Mutating a minibinder against an HTH asnC-type domain-containing protein

The target is an HTH asnC-type domain-containing protein from Pseudomonadota.

Target sequence: MLKSALDSFDQSIIDILLIDSRTSLRAIGAEIGLTAPAVRDRILRMEDTGIIEGFSVRLNARALGFMLEAILNVEPLPGRLKEVEQILRDTPEVLECSVVTGNDCFVARFVLKDVGDLDRILEPLHNVARTKTSIVHRKPIPSRRPPF

Starting binder: GDDSDDRARDLRRILAAAIEVARHAARHGLRAKEFTVPLPAGGRTVRVDVHFDPEEDVWIAEFEHRGFDYTIPLDDRIVAALR

The two are predicted to dock like this:
């Protein structure tokens, strides 16, 4: 796939920001050989074109007391797809959820403070879906940027 | 407690039993064991399979409870969560 408008400077800026987005424009420029205004203009362009979606914080769920992470596969019973979607949306422990092709299946990632929370979180799905909950053992490949 | 407390106690009971069965199976050189866990209310029981995953070096519990399927690694985090 051709990625128009991203050059090596753009890629370097993205890599620096992915490590620490609070890095100053001057510090970025010093590292890659651009002025601070030039770095700023490139960042603004990447935001304007949608390459950079925004800036936020990453949170450590374990430090917040969420000691476990789980993957939830949900297969709604016939006619229950919208009900299941709403239940998942209303469950704050669900951090992300996707619909995957085939059988209208939801795949959600969620966090727990203890194993006893599993039943409480799943209870609203009783009789409206089949579920499989897999507790994450380890993450050999952490989240990372796509190749570009 | 309320119904949610009873269900949470069921899961903790199931997993505590699974840990002990996995430890016993490991001591006897087994890589898998099927057993049942009695639950206090209504004379219900849960069938539990534990098996060893040699690639991840962990025992895994698989069971169905109240219509939900679970696959849970019996690792240090699960043991800690049962305290």
């Amino acid at each position: 796939m051709l990625k128009s408008a991203l050059d090596s400077f753009d890629q370097s800026i993205i890599d620096i920001l992915l490590i620490d987005s609070r890095t100053s424009l001057r510090a970025i420029g010093a590292e890659i050989g651009l002025t601070a205004p030039a770095v700023r203009d490139r960042i603004l362009r990447m935001e304007d074109t949608g390459i950079i979606e925004g800036f936020s914080v990453r949170l450590n769920a374990r430090a917040l007391g969420f000691m476990l992470e789980a993957i939830l596969n949900v297969e709604p019973l016939p006619g229950r797809l919208k009900e299941v979607e709403q239940i998942l949306r209303d469950t704050p422990e669900v951090l992300e959820c996707s619909v995957v092709t085939g059988n209208d299946c939801f795949v959600a990632r969620f966090v727990l403070k203890d194993v006893g929370d599993l039943d409480r979180i799943l209870e609203p799905l009783h009789n409206v879906a089949r579920t499989k909950t897999s507790i994450v053992h380890r993450k050999p490949i952490p989240s990372r940027r796509p190749p570009f | 407690g309320d119904d949610s407390d009873d269900r949470a106690r069921d899961l903790r009971r199931i997993l505590a039993a699974a840990i002990e069965v996995a430890r016993h199976a490991a001591r006897h050189g087994l890589r898998a064991k099927e057993f049942t866990v009695p639950l206090p209310a209504g004379g219900r029981t849960v069938r539990v399979d534990v098996h060893f995953d040699p690639e991840e070096d962990v025992w895994i519990a698989e069971f169905e409870h109240r219509g939900f399927d679970y696959t849970i690694p019996l690792d240090d985090r699960i043991v800690a969560a049962l305290r």

Every structure and binding change here comes from a computer prediction, with nothing measured in the lab.

The first variant combines R66K, in a binder loop, with I78V, in helix 2. The starting binder has no reliable pose, so neither old residue has contacts to report. The model expects binding to hold about level. The variant is just as hard to place, which says little about either position, and the starting binder remains the parent sequence.

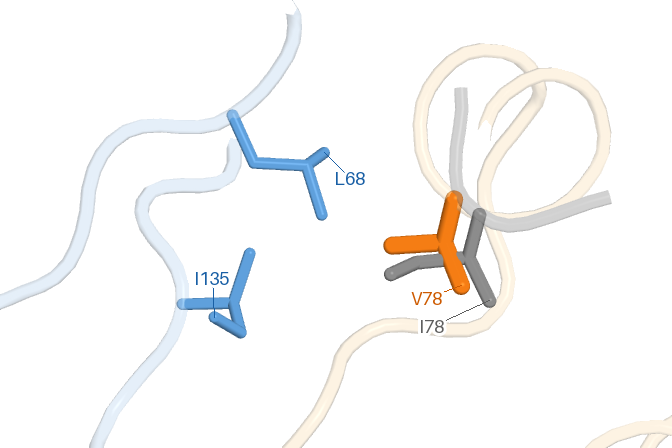
I78V near target L68 and I135, with the old side chain gray, the new one orange and target residues blue. Throughout, dashed lines are the polar contacts of just the one model drawn; the text goes by what most predictions agree on, which may be fewer bonds.

Next is A81N, replacing a helix 2 alanine with no assignable contacts. Versus the parent sequence, it is predicted to bind better. A pose emerges in which N81 hydrogen-bonds to the backbone of target K113 and V115 and rests against D114 and V115. The amide probably supplies an anchor that a methyl group cannot. A81N is carried forward.

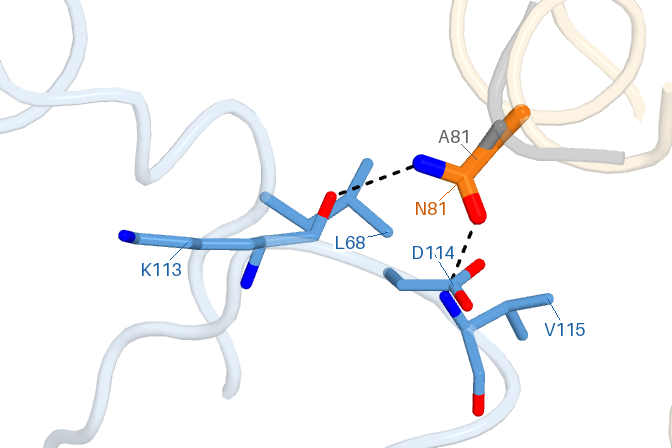
A81N with target L68, K113, D114 and V115.

R7K and Y70S come together. Binder R7, in helix 1, forms salt bridges with target D119 and E123, while Y70, in strand 4, lies against target L118, L122 and T133. What this does to predicted binding is essentially nothing. K7 keeps the E123 bridge, and S70 only grazes L118 and T133. New contacts from binder L11 to target V115 and binder R77 to target L68 may offset the missing ring. Neither mutation is kept.

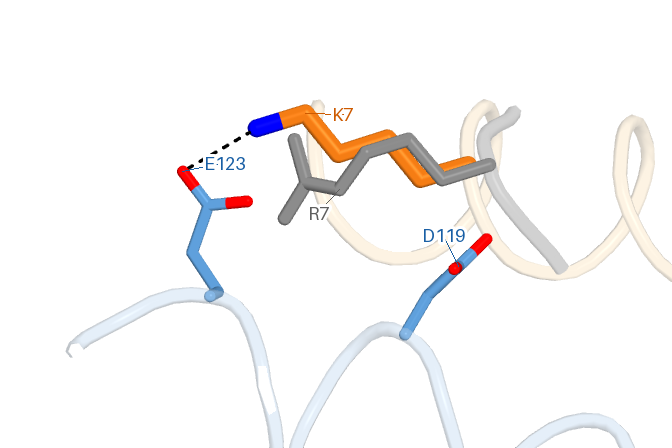
R7K with target D119 and E123.

Then come L11R and D69A. Binder L11, in helix 1, touches target D119; D69, in strand 4, pairs its backbone with target T131 and T133 and touches K132. Under this variant, the modelled interaction is disfavoured, and the pose becomes uncertain. Alanine can still make backbone bonds, so the cause may be lost acidity beside K132 or a poorly placed arginine. Both are dropped.

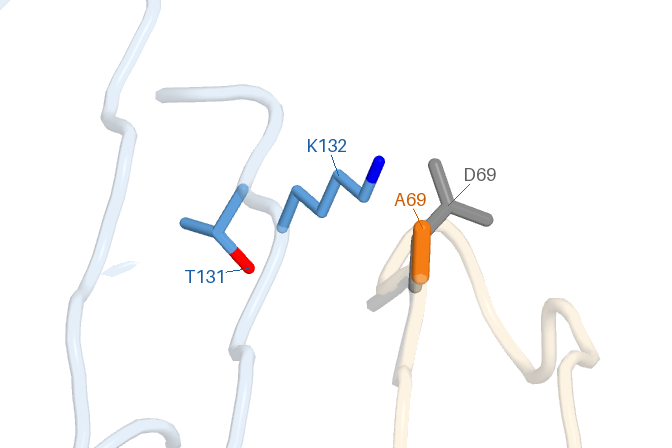
D69A with target T131 and K132.

R12N replaces a helix 1 arginine that forms a salt bridge with target D114. The model expects binding to fall, and no dependable pose remains. Asparagine is shorter and neutral, so losing that charge pair is the likely cause. R12 stays.

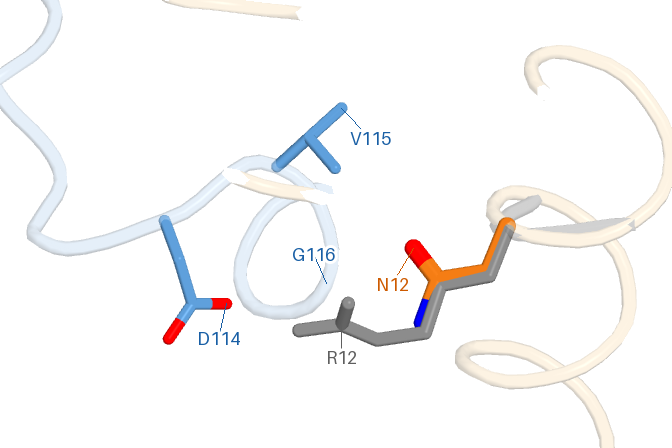
R12N with target D114, V115 and G116.

L15M changes a helix 1 leucine that sits against target V115. Versus the parent sequence, it is predicted to bind worse, with no clear placement. Both residues are hydrophobic, so the contacts don't really explain it, though leucine's branched shape may fit better. L15 stays.

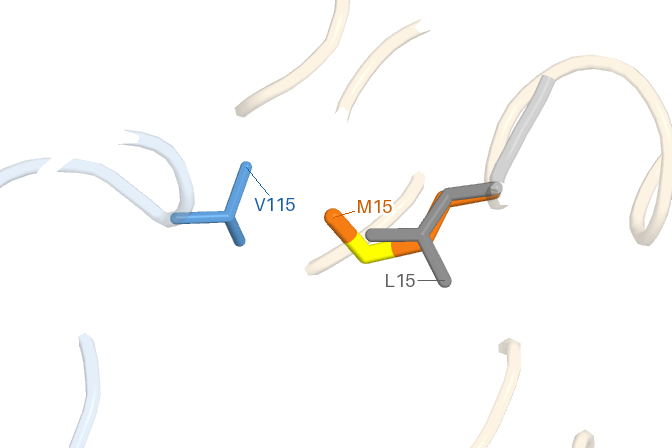
L15M with target V115.

L15K is paired with I78S. Binder L15 touches target V115, and I78 touches target L68. What this does to predicted binding is reduce it sharply, leaving no reliable pose. Two hydrophobic contacts turn polar at once, which plausibly explains the drop without showing which matters more. Neither is kept.

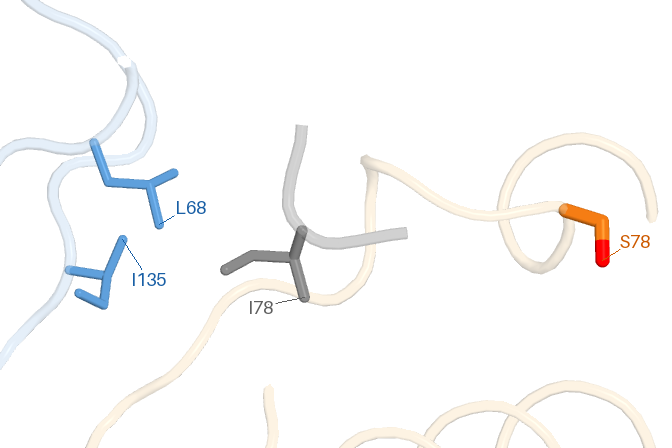
I78S laid onto the parent's pose, with target L68 and I135.

L11M alters the binder leucine that touches target D119. Under this variant, the modelled interaction is favoured. M11 lies against target V115 and L118 instead, suggesting that its flexible chain reaches a hydrophobic patch. That patch might also have been a poor home for the earlier arginine. L11M joins the parent sequence.

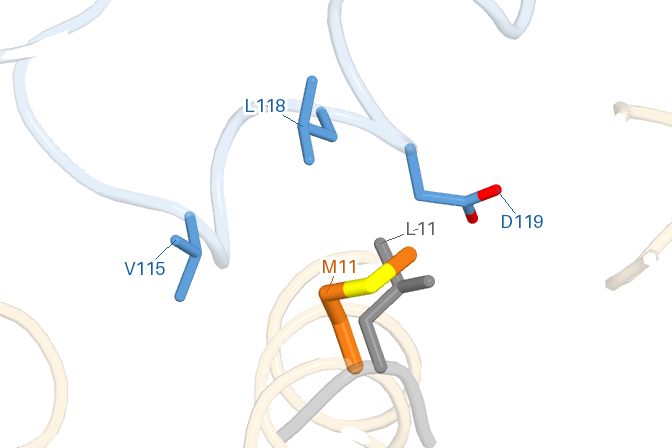
L11M with target V115, L118 and D119.

P73S and D75E are next. Binder P73, in strand 4, rests on target I135 and H137, and D75, in the following loop, hydrogen-bonds to H137. The model expects binding to fall steeply and cannot place the binder with confidence. Serine gives up proline's rigidity and nonpolar surface, and glutamate may overshoot the histidine; either could be responsible. Both are dropped.

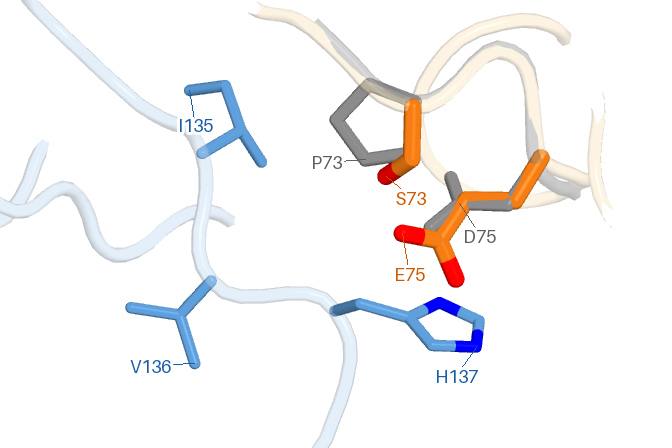
P73S and D75E with target I135, V136 and H137.

E56R reverses the charge of a binder loop residue that touches target H137 and forms a salt bridge with R138. Versus the parent sequence, it is predicted to bind worse. R56 merely brushes H137 and the bridge is gone, probably because two arginines repel. E56 stays.

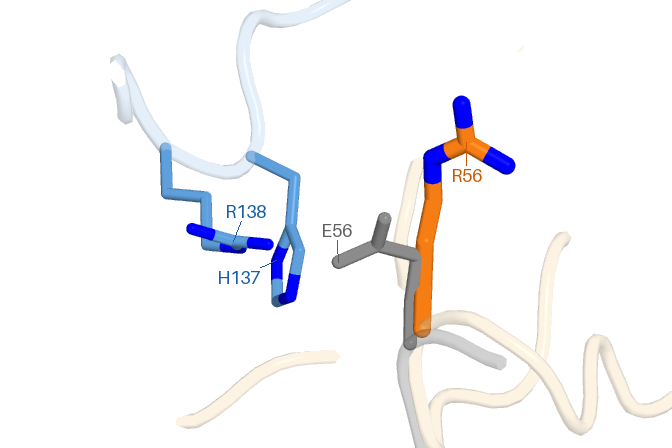
E56R with target H137 and R138.

I72K replaces a strand 4 isoleucine lying against target I135. What it does to predicted binding is reduce it greatly, and the pose is no longer trustworthy. A charge in this hydrophobic contact is likely costly, and lysine also lacks the beta branching that suits strands. I72 stays.

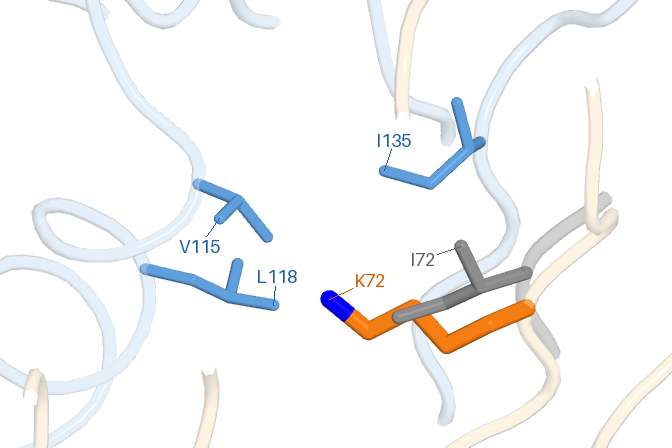
I72K with target V115, L118 and I135.

R7N comes with D69E. Binder R7 now touches target D119 and bridges to E123, while D69 pairs with the backbone of target T131 and T133 and touches K132. Under this variant, the modelled interaction is favoured. N7 hydrogen-bonds to D119, and E69 keeps the pairing while reaching target R130 for a salt bridge. Binder R66 also gains contact with D119, while binder F68 loses target L125. Either mutation could account for the gain, and both are carried forward.

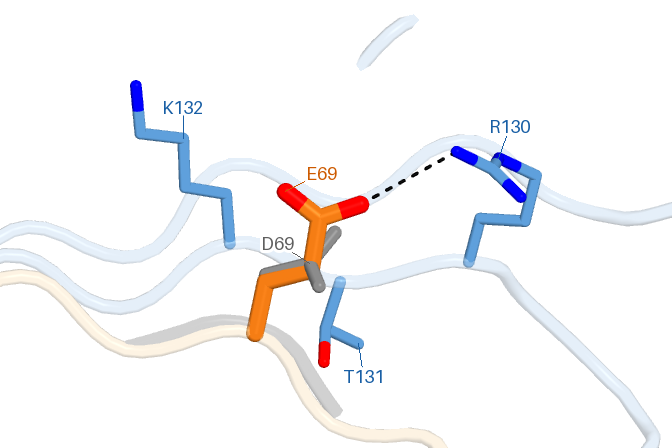
D69E with target R130, T131 and K132.

F68S and Y70Q replace two rings on strand 4. Binder F68 lies against target L122 and H126, and Y70 against target L118, L122 and T133. The model expects binding to fall a long way. S68 finds a hydrogen bond to target T131, but Q70 hardly meets its former partners, and binder N7 and R66 lose their bonds to D119. Since the Y70S variant was tolerated in an earlier parent, losing F68, or both rings together, seems the likelier cause. Neither is kept.

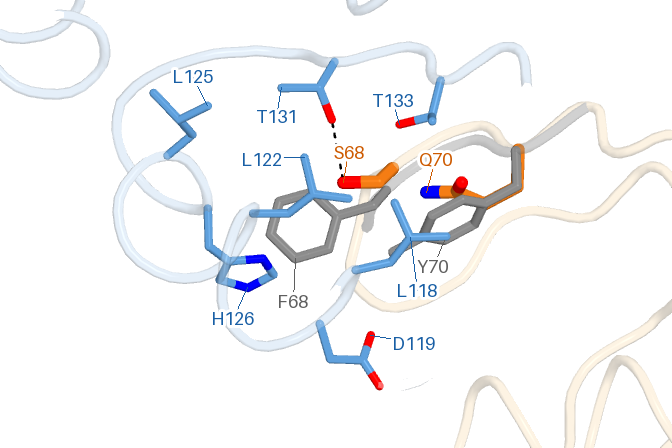
F68S and Y70Q with target L118, D119, L122, L125, H126, T131 and T133.

F68R is paired with T71S. Binder F68 covers target L122 and H126, and its strand neighbour T71 makes backbone bonds to target T133 and I135. Versus the parent sequence, the pair is predicted to bind worse. R68 forms salt bridges with target D119 and E123 and still touches L122, while binder R66 no longer rests on D119. S71 keeps the backbone bonds and adds contact with target S134. The new charge pairs apparently cannot replace the ring, although F68R is not tested alone. Both are dropped.

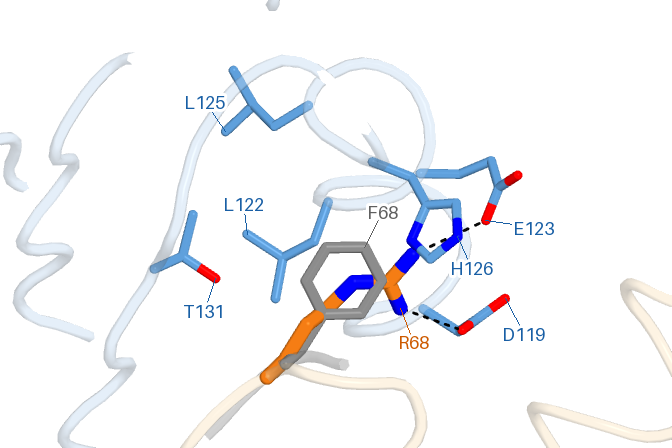
F68R with target D119, L122, E123, L125, H126 and T131.

T71S now comes with R77N. Binder T71 pairs with target T133 and I135; R77, in helix 2, hydrogen-bonds to the backbone of target V136 and H137 but sits near the like-charged target R62. What this does to predicted binding is improve it. S71 again adds S134, and N77 bonds to the backbone of target M67. Relief of repulsion is a plausible reason, though neither mutation is isolated. The result also points to F68R as the previous variant's problem. Both are carried forward.

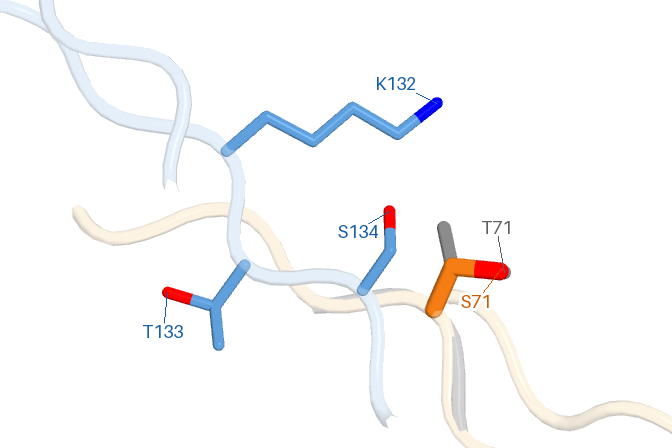
T71S with target K132, T133 and S134.

G42S and E56N both alter binder loops. G42 has no consistent target contact, while E56 touches target H137 and bridges to R138. Under this variant, the modelled interaction is essentially unaffected. S42 makes no lasting contact either, and N56 keeps H137 while hydrogen-bonding to R138. A neutral partner for that arginine therefore seems adequate, where a positive one was not. The parent sequence is unchanged.

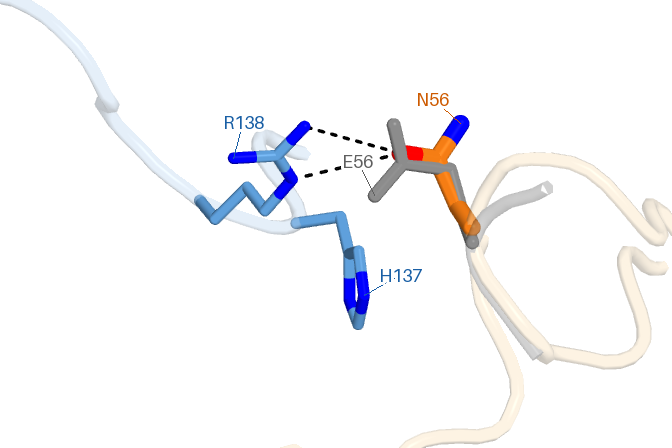
E56N with target H137 and R138.

The best design is the T71S and R77N variant, which also carries R7N, M11 from L11M, D69E and A81N. It has a confident modelled interface and is predicted to bind far better than the start.

Final binder: GDDSDDNARDMRRILAAAIEVARHAARHGLRAKEFTVPLPAGGRTVRVDVHFDPEEDVWIAEFEHRGFEYSIPLDDNIVANLR

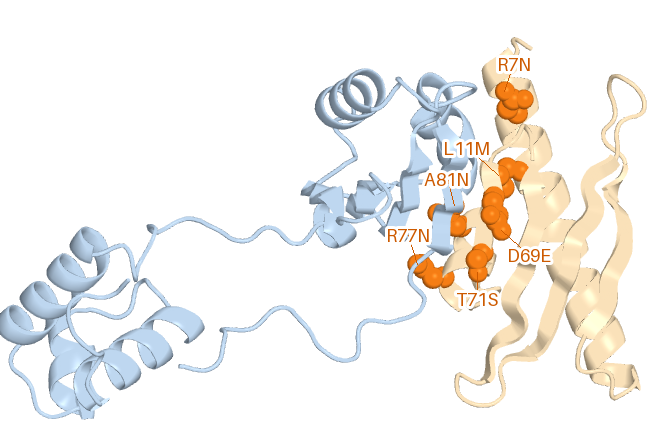
The final complex, with the target pale blue, the binder pale orange and side chains that differ from the start as orange spheres.

The predictions favour a binder strand that pairs, through positions 69 and 71, with target T131, T133 and I135. Beside it they favour hydrophobic cover: binder F68, and less strictly Y70, over target L122; I72 and P73 on target I135; M11 and L15 on target V115; and I78 on target L68.

Around that core, they favour binder N81 bonding to the target backbone, R12 facing target D114, the short acid D75 at target H137, and an acid or amide at 56 facing target R138. Binder N7 and R66 at target D119, along with E69, S71 and N77, suit the model too, though their separate contributions are unknown. What the predictions suggest avoiding is charge in the hydrophobic contacts, removal of both aromatic rings, and positive side chains beside target R138 or, more tentatively, R62.